Designing a minibinder against an archaeal Mut7-C RNase domain

A tryptophan on a beta strand was the landmark of this site. Around it lay a patch of aromatic and aliphatic side chains, with a serine, a histidine and several charged residues on nearby helices. The target was a Mut7-C RNase domain-containing protein from Archaea, possibly one domain of a larger protein, and the binder was a helical miniprotein of 63 residues.

Target sequence: MIIADSMLGKLSRYLRMIGYEVEYMDSDKDDSYIAGLSGDNLILTRDKQLHERAKGSILIKSFDPIDQLEEIKGKLPAPRHKFMELCSICGSVLDKVEKNDNLPSYVNKEAGEIFRCNKCGKFYWDGSHTENFRKMLGRIGIEVQ

Starting binder: GKTYSSADEFSPEELEELKAFAEKEFKGFMGNITADQLRELIELALLNGAKTVEDVKKYFELF

Every structure and every change in binding described here was predicted by computer, with nothing measured in the lab.

In the starting model, the binder's second helix lay across that tryptophan, W125, touching it through E40, L44 and L47. The binder's F29 and M30 reached the target helix carrying H129 and N132 from a loop, while its first and third helices met the target's K10 and R13. All mutations below were in the binder, and each mutant was compared with the parent sequence, meaning the best design up to that point.

When E25N/L47K/E61I was introduced, the prediction was much looser binding. In the parent, E25 formed a salt bridge with the target's K10, L47 nestled against the target's P104, V107, F123 and W125, and E61 was peripheral. The mutant could not be placed reliably on the target. Losing an ion pair and putting a charge into a greasy patch were both plausible causes.

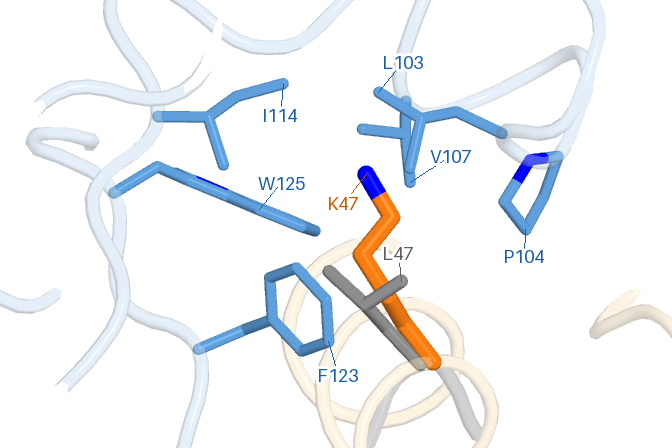
L47K, overlaid on the parent's pose near target P104, V107, F123 and W125, with the old side chain gray, the new one orange and target residues blue. These views use one predicted model apiece and draw its polar contacts as dashes; the discussion ignores those that don't recur across predictions.

The L47E mutant was predicted to bind far more weakly than the parent, and it too had no dependable bound structure. This time position 47 was isolated. A carboxylate is costly to strip of water, and the nonpolar side chains that had surrounded the leucine probably offered little in return.

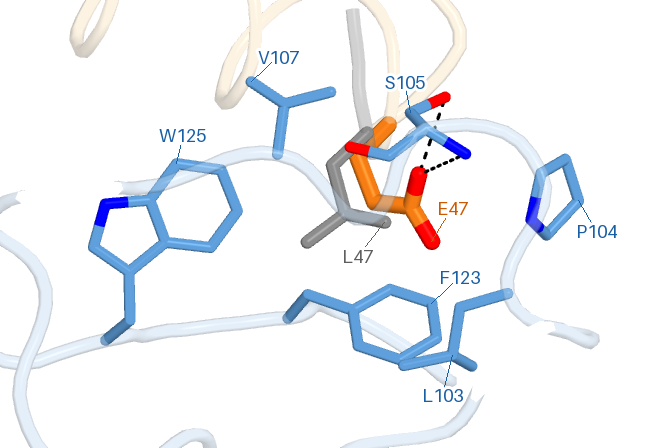
L47E beside target L103, P104, V107, F123 and W125.

For E43V/L47G/Y59N/F63E, the predicted outcome was a large loss of affinity. The binder's E43, Y59 and F63 had rested on the target's Y106, K122 and H129, respectively, and glycine left position 47 without a side chain. With so much packing surface altered and no trustworthy pose to inspect, no single mutation could be blamed.

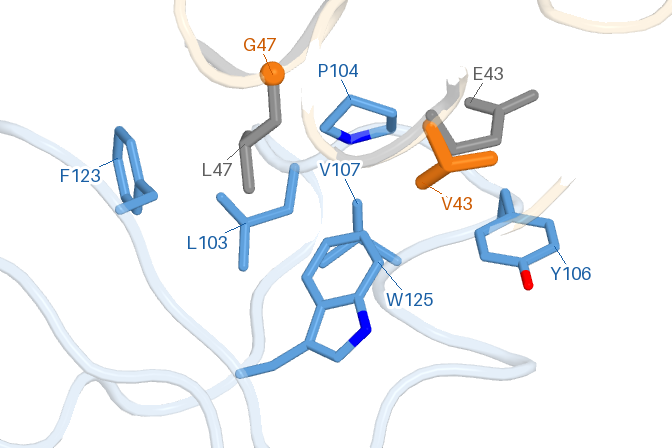
L47G and E43V, overlaid on the parent's pose near target Y106, V107, F123 and W125.

Following E25P/N48G/E61T/L62G, the binder was expected to bind much less tightly, and its position on the target became uncertain. Besides the salt bridge from E25, this removed the binder's N48 side chain, which had packed on target F123 and hydrogen-bonded to its backbone. The binder's L62 had used its own backbone to bond to target R13. Proline and glycine may also have unsettled all three helices.

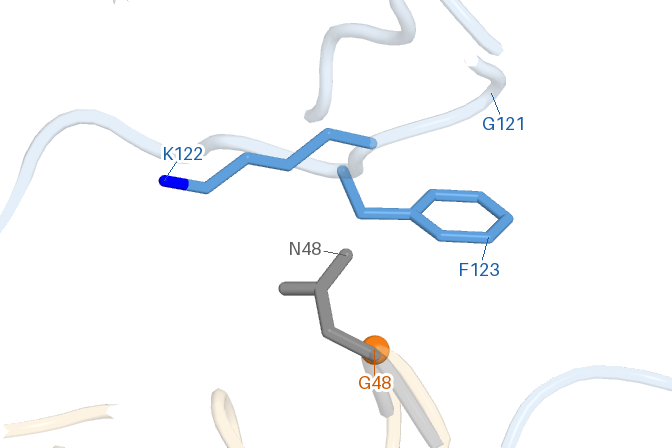
N48G, overlaid on the parent's pose near target G121, K122 and F123.

In the L47R mutant, the binder's modelled hold on the target was far weaker. The pose shifted, and the arginine kept only W125 of the leucine's target partners, giving up P104, V107 and F123. Since either sign of charge had now fared badly on its own, this patch appeared to need a nonpolar residue. The starting design remained the parent.

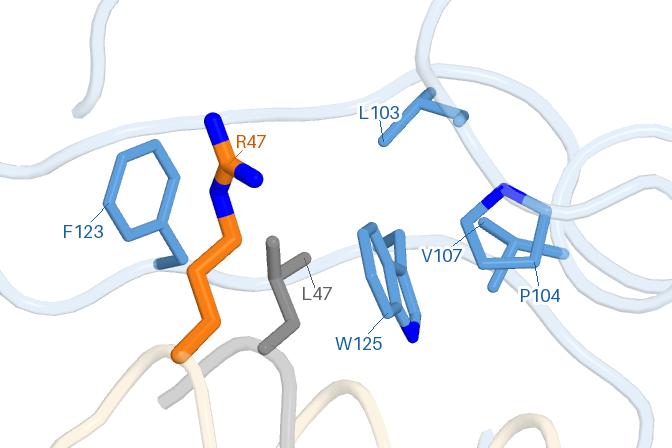
L47R with target P104, V107, F123 and W125.

Introducing E43H gave tighter predicted binding. The glutamate, on the second helix, had simply leaned on the target's Y106. Histidine kept that contact and also packed against and hydrogen-bonded to the target's E110. Replacing an acid with a hydrogen-bond donor near another acid likely explained the gain, and this mutant became the parent sequence.

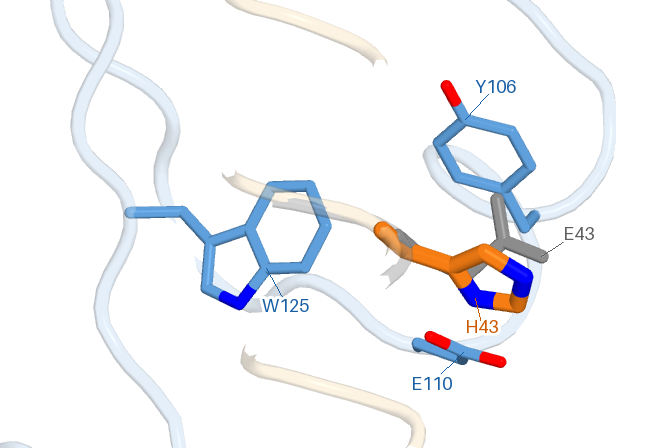
E43H with target Y106, E110 and W125.

The F29V/H43M/L46A mutant was predicted to bind more weakly than the new parent. There, the binder's F29 had touched target Y14 and F133, whereas valine reached only F133. Methionine at 43 packed on target Y106, E110 and W125 but lost the hydrogen bond, and position 46 only grazed Y106 either way. The smaller loop residue, the missing bond or both could have been responsible.

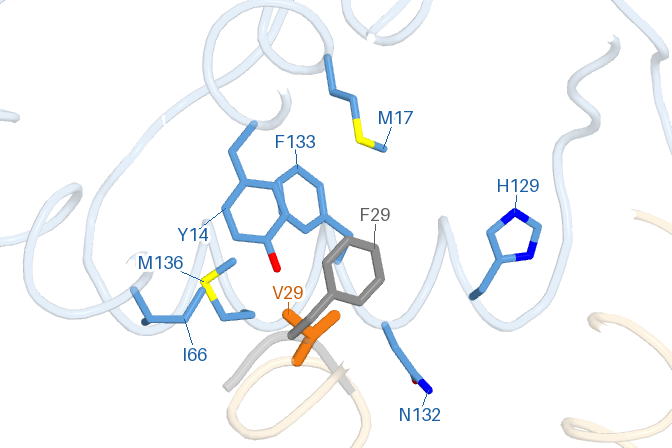
F29V among target Y14, M17, I66, F133 and M136.

For M30K/L44I/N48Q, the computed result was a steep drop in affinity, with no reliable pose. The binder's M30 had lain against target H129 and N132, and its L44 against Y124, W125 and H129. Two of the swaps looked conservative, but isoleucine branches closer to the backbone than leucine, and glutamine may be too long to repeat asparagine's bond to the backbone of target F123.

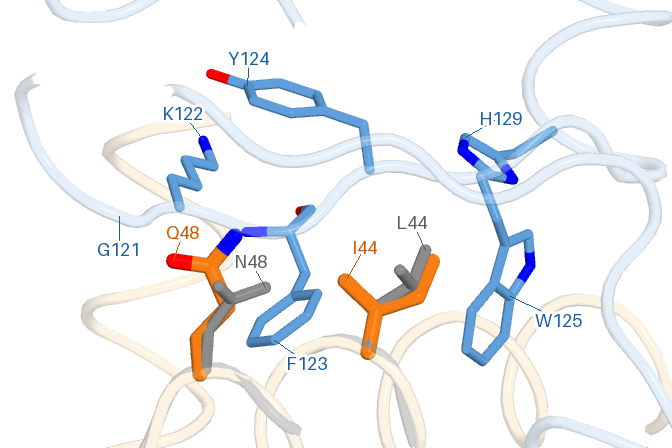
N48Q and L44I, overlaid on the parent's pose near target F123, Y124, W125 and H129.

Following F21S/G31P/E61A, the binder was expected to bind more tightly. Positions 21 and 31 had no consistent target contact before or after, and position 61 went from a backbone hydrogen bond with target R13 to merely brushing K10 and R13. The contacts did not explain the gain, though proline might have stiffened the loop. All three mutations were carried forward.

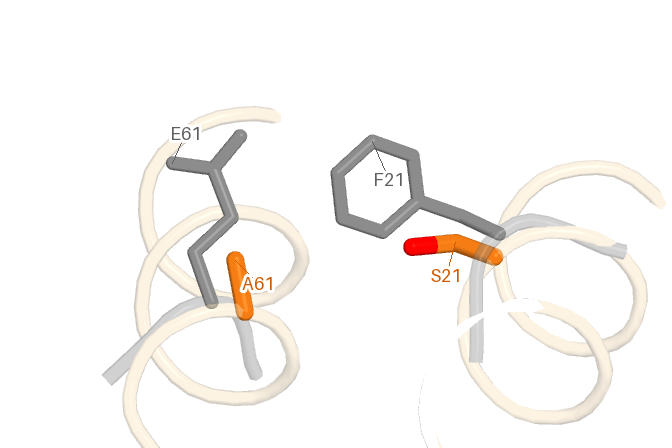
E61A and F21S, with no target residue near enough to be drawn.

In the R39N/E40Q/L44Q mutant, the predicted grip on the target was much weaker. The binder's R39 lost its salt bridge with target E110. Its E40 had hydrogen-bonded to target W125 and S128 and packed on both and on G127, but glutamine kept just a bond to the S128 backbone. Q44 stayed on target W125 and traded packing on H129 for a hydrogen bond, which apparently did not make up for the losses.

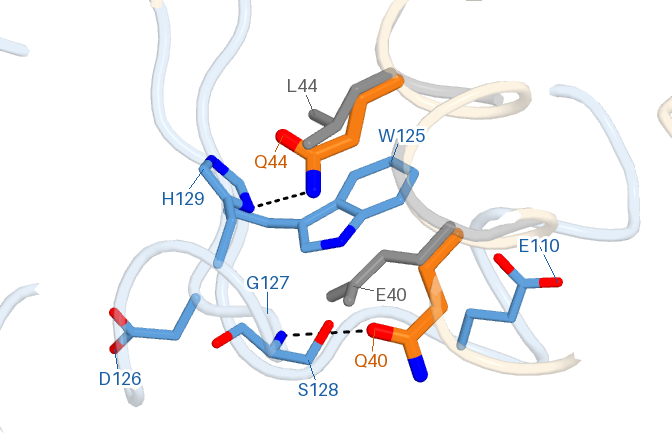
E40Q and L44Q with target E110, W125, G127, S128 and H129.

With S5N/E40P/L41P/L44I introduced, modelled binding was far looser. Proline at 40 abandoned the glutamate's hydrogen bonds, and positions 41 and 44 both let go of target H129. Position 5 remained marginal. The third helix picked up contacts with target R13 and I89, but the binder's L47 came off W125. Consecutive prolines probably distorted the second helix, since neither can donate a backbone hydrogen bond.

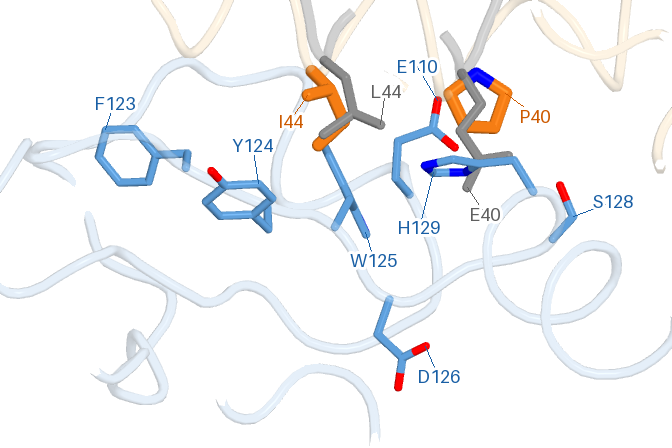
E40P and L44I with target E110, W125, S128 and H129.

The F29Q/L44F/L47G mutant was predicted to bind far more weakly than the parent and yielded no convincing complex. It put a polar residue where the binder's F29 had packed on target N132, F133 and M136, a bulky ring where L44 had fitted against W125 and H129, and no side chain at 47. Any of these could have hurt.

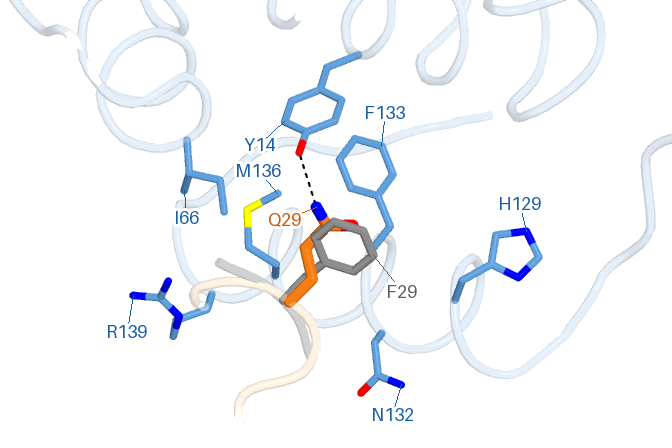
F29Q among target H129, N132, F133 and M136.

For K24Y/K27G/L47W/L62D, the predicted outcome was a gain in affinity. Tryptophan at 47 retained the leucine's packing partners and its backbone hydrogen bond to target Y106, and spread onto target Y106 and I114. The binder's E40 also gained a hydrogen bond to target H129. Positions 24 and 27 made no lasting target contact, while D62 preserved the backbone bond to target R13. The larger ring was a tempting explanation, but it had not been tested alone. This mutant became the parent sequence.

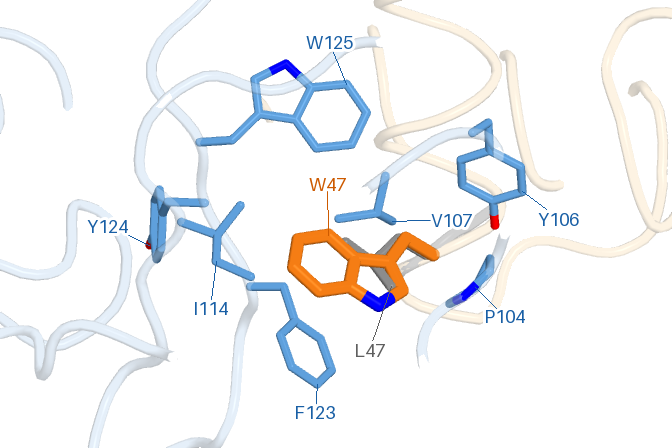
L47W with target P104, Y106, V107, I114, F123 and W125.

Following S6T/D36E/W47L, the binder was expected to bind about as tightly as the parent, which was kept. Leucine gave up the extra packing on target Y106 and I114, and the bond from binder E40 to target H129 disappeared. The binder's T6 only skimmed target Y106, and E36 stayed clear of the target. Unless those two compensated, leucine served about as well as tryptophan, so the previous gain could not be credited to W47 alone.

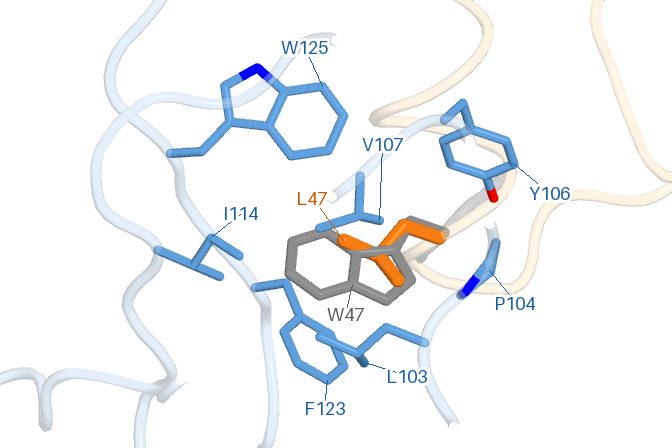
W47L with target P104, Y106, V107, I114, F123 and W125.

In the R39K/L44K/L46N mutant, the computed hold on the target was much weaker. Lysine at 39 did not maintain arginine's salt bridge with target E110, and position 46 stayed at the fringe. K44 still packed on target W125 and H129 and even bonded to the W125 backbone, but the binder's E40 lost its contacts with the W125 side chain and its bond to H129. The new charge at 44 may have disturbed its neighbor.

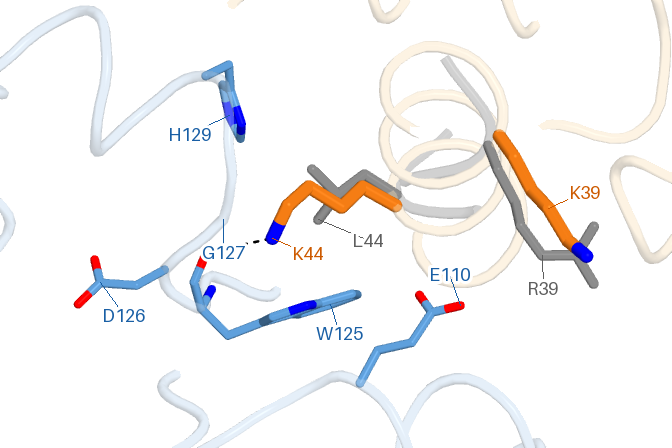
L44K and R39K with target E110, W125 and H129.

Introducing E25M/R39K/E40R gave looser predicted binding. The salt bridges to target K10 and E110 both went. Arginine at 40 turned to target E110, leaving the glutamate's network with W125, S128 and H129, and the binder's L44 slipped off H129. The new E110 contacts, and one from binder Y59 to target K122, seemed a poor exchange.

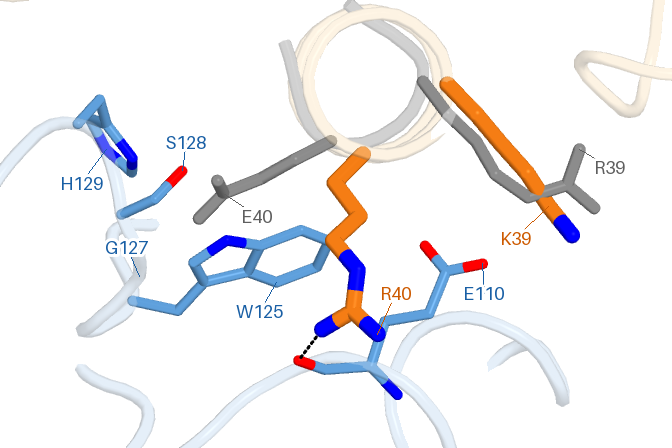
E40R and R39K with target E110, W125, S128 and H129.

The E25Y/Q37L/L41R mutant was predicted to bind far more weakly than the parent, despite some added packing. The binder's L37 settled on target S128, R41 still touched H129, and the binder's far end gained contacts with target K122, I89 and Y14. The clear loss was the salt bridge from E25 to target K10. Arginine may also have been awkward where a leucine had sat, but the contacts did not fully account for so large a drop.

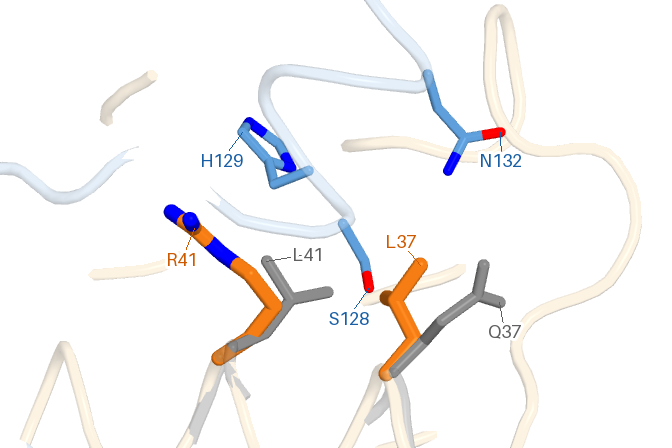
Q37L and L41R with target S128, H129 and N132.

For G28A/E40S/L44K/D62M, the predicted outcome was a large loss of affinity. Serine at 40, presumably too short, made none of the glutamate's hydrogen bonds, and the binder's R39 lost its salt bridge with target E110. K44 remained against target W125 and H129, A28 was peripheral, and M62 kept the backbone bond to target R13. Fresh contacts with target S128 and R13 evidently did not compensate.

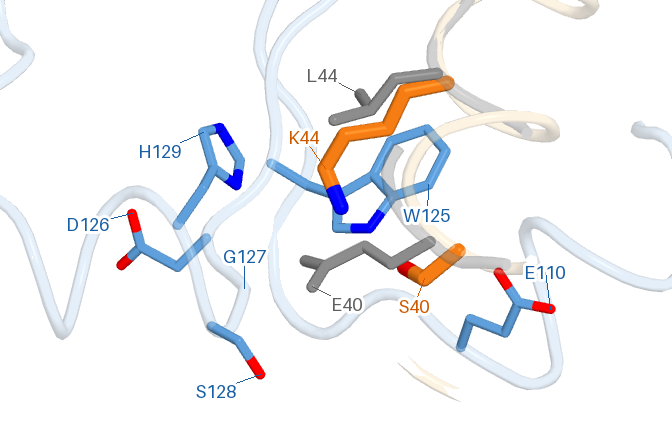
E40S and L44K with target E110, W125, S128 and H129.

Following E40R/W47M/D62W, the binder was expected to bind much less tightly. Arginine again left the glutamate's partners for target E110, and the binder's L44 again lost H129. Methionine at 47 covered target V107, F123 and W125 but no longer packed on P104, Y106 or I114, while the backbone bond from position 62 moved from target R13 to K122. The center of the interface seemed to have loosened, despite some new packing around it.

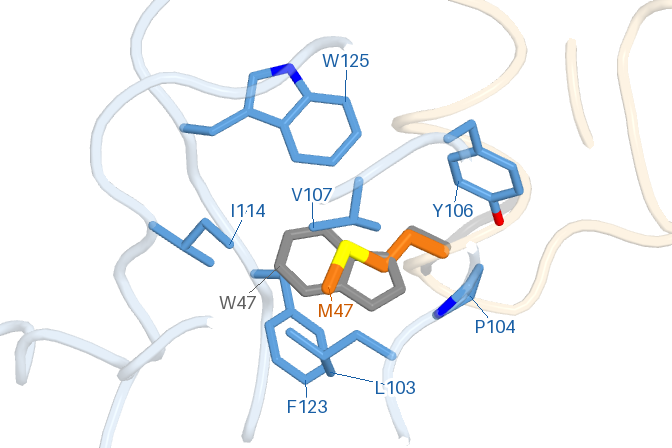
W47M with target P104, Y106, V107, I114, F123 and W125.

The best design overall was therefore the parent carrying F21S/K24Y/K27G/G31P/E43H/L47W/E61A/L62D. It was predicted to bind far better than the starting design, with a confidently modelled interface.

Final binder: GKTYSSADEFSPEELEELKASAEYEFGGFMPNITADQLRELIHLALWNGAKTVEDVKKYFADF

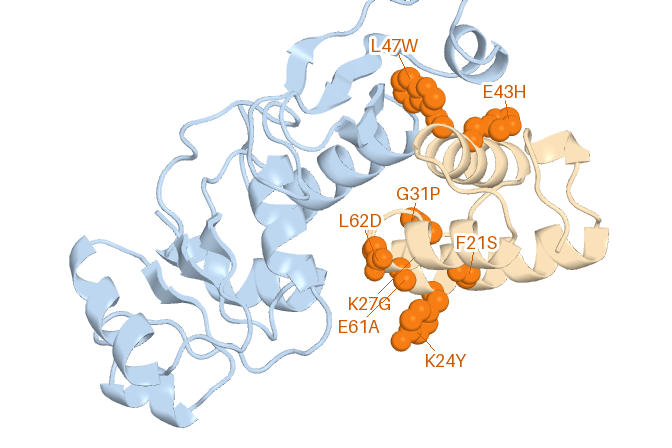
The final complex, with the target pale blue, the binder pale orange and side chains that differ from the start as orange spheres.

The predictions favored a binder whose second helix stayed intact across the target's W125. The firmest evidence came from single mutations. Binder position 47 needed to avoid either charge, and a sizeable nonpolar side chain, leucine or tryptophan, suited the patch formed by target P104, V107 and F123. At binder position 43, histidine was preferred to glutamate, probably because it could bond to target E110 while resting on Y106.

The other preferences were less certain, because they came from combined mutations. Every replacement of the binder's E40, which bonded to target W125, S128 and H129, came with weaker predicted binding, as did every replacement of the adjoining L44. The models also favored keeping the binder's R39 and E25 for salt bridges with target E110 and K10, its N48 for the backbone of target F123, and its nonpolar F29, M30 and L41 against the target helix running from H129 to M136. Position 62 bonded through its backbone and could do so with quite different side chains. The things to avoid were charges at 44 and 47, prolines or glycines within the second helix, and trading the hydrogen bonds of E40 for extra packing at the edges.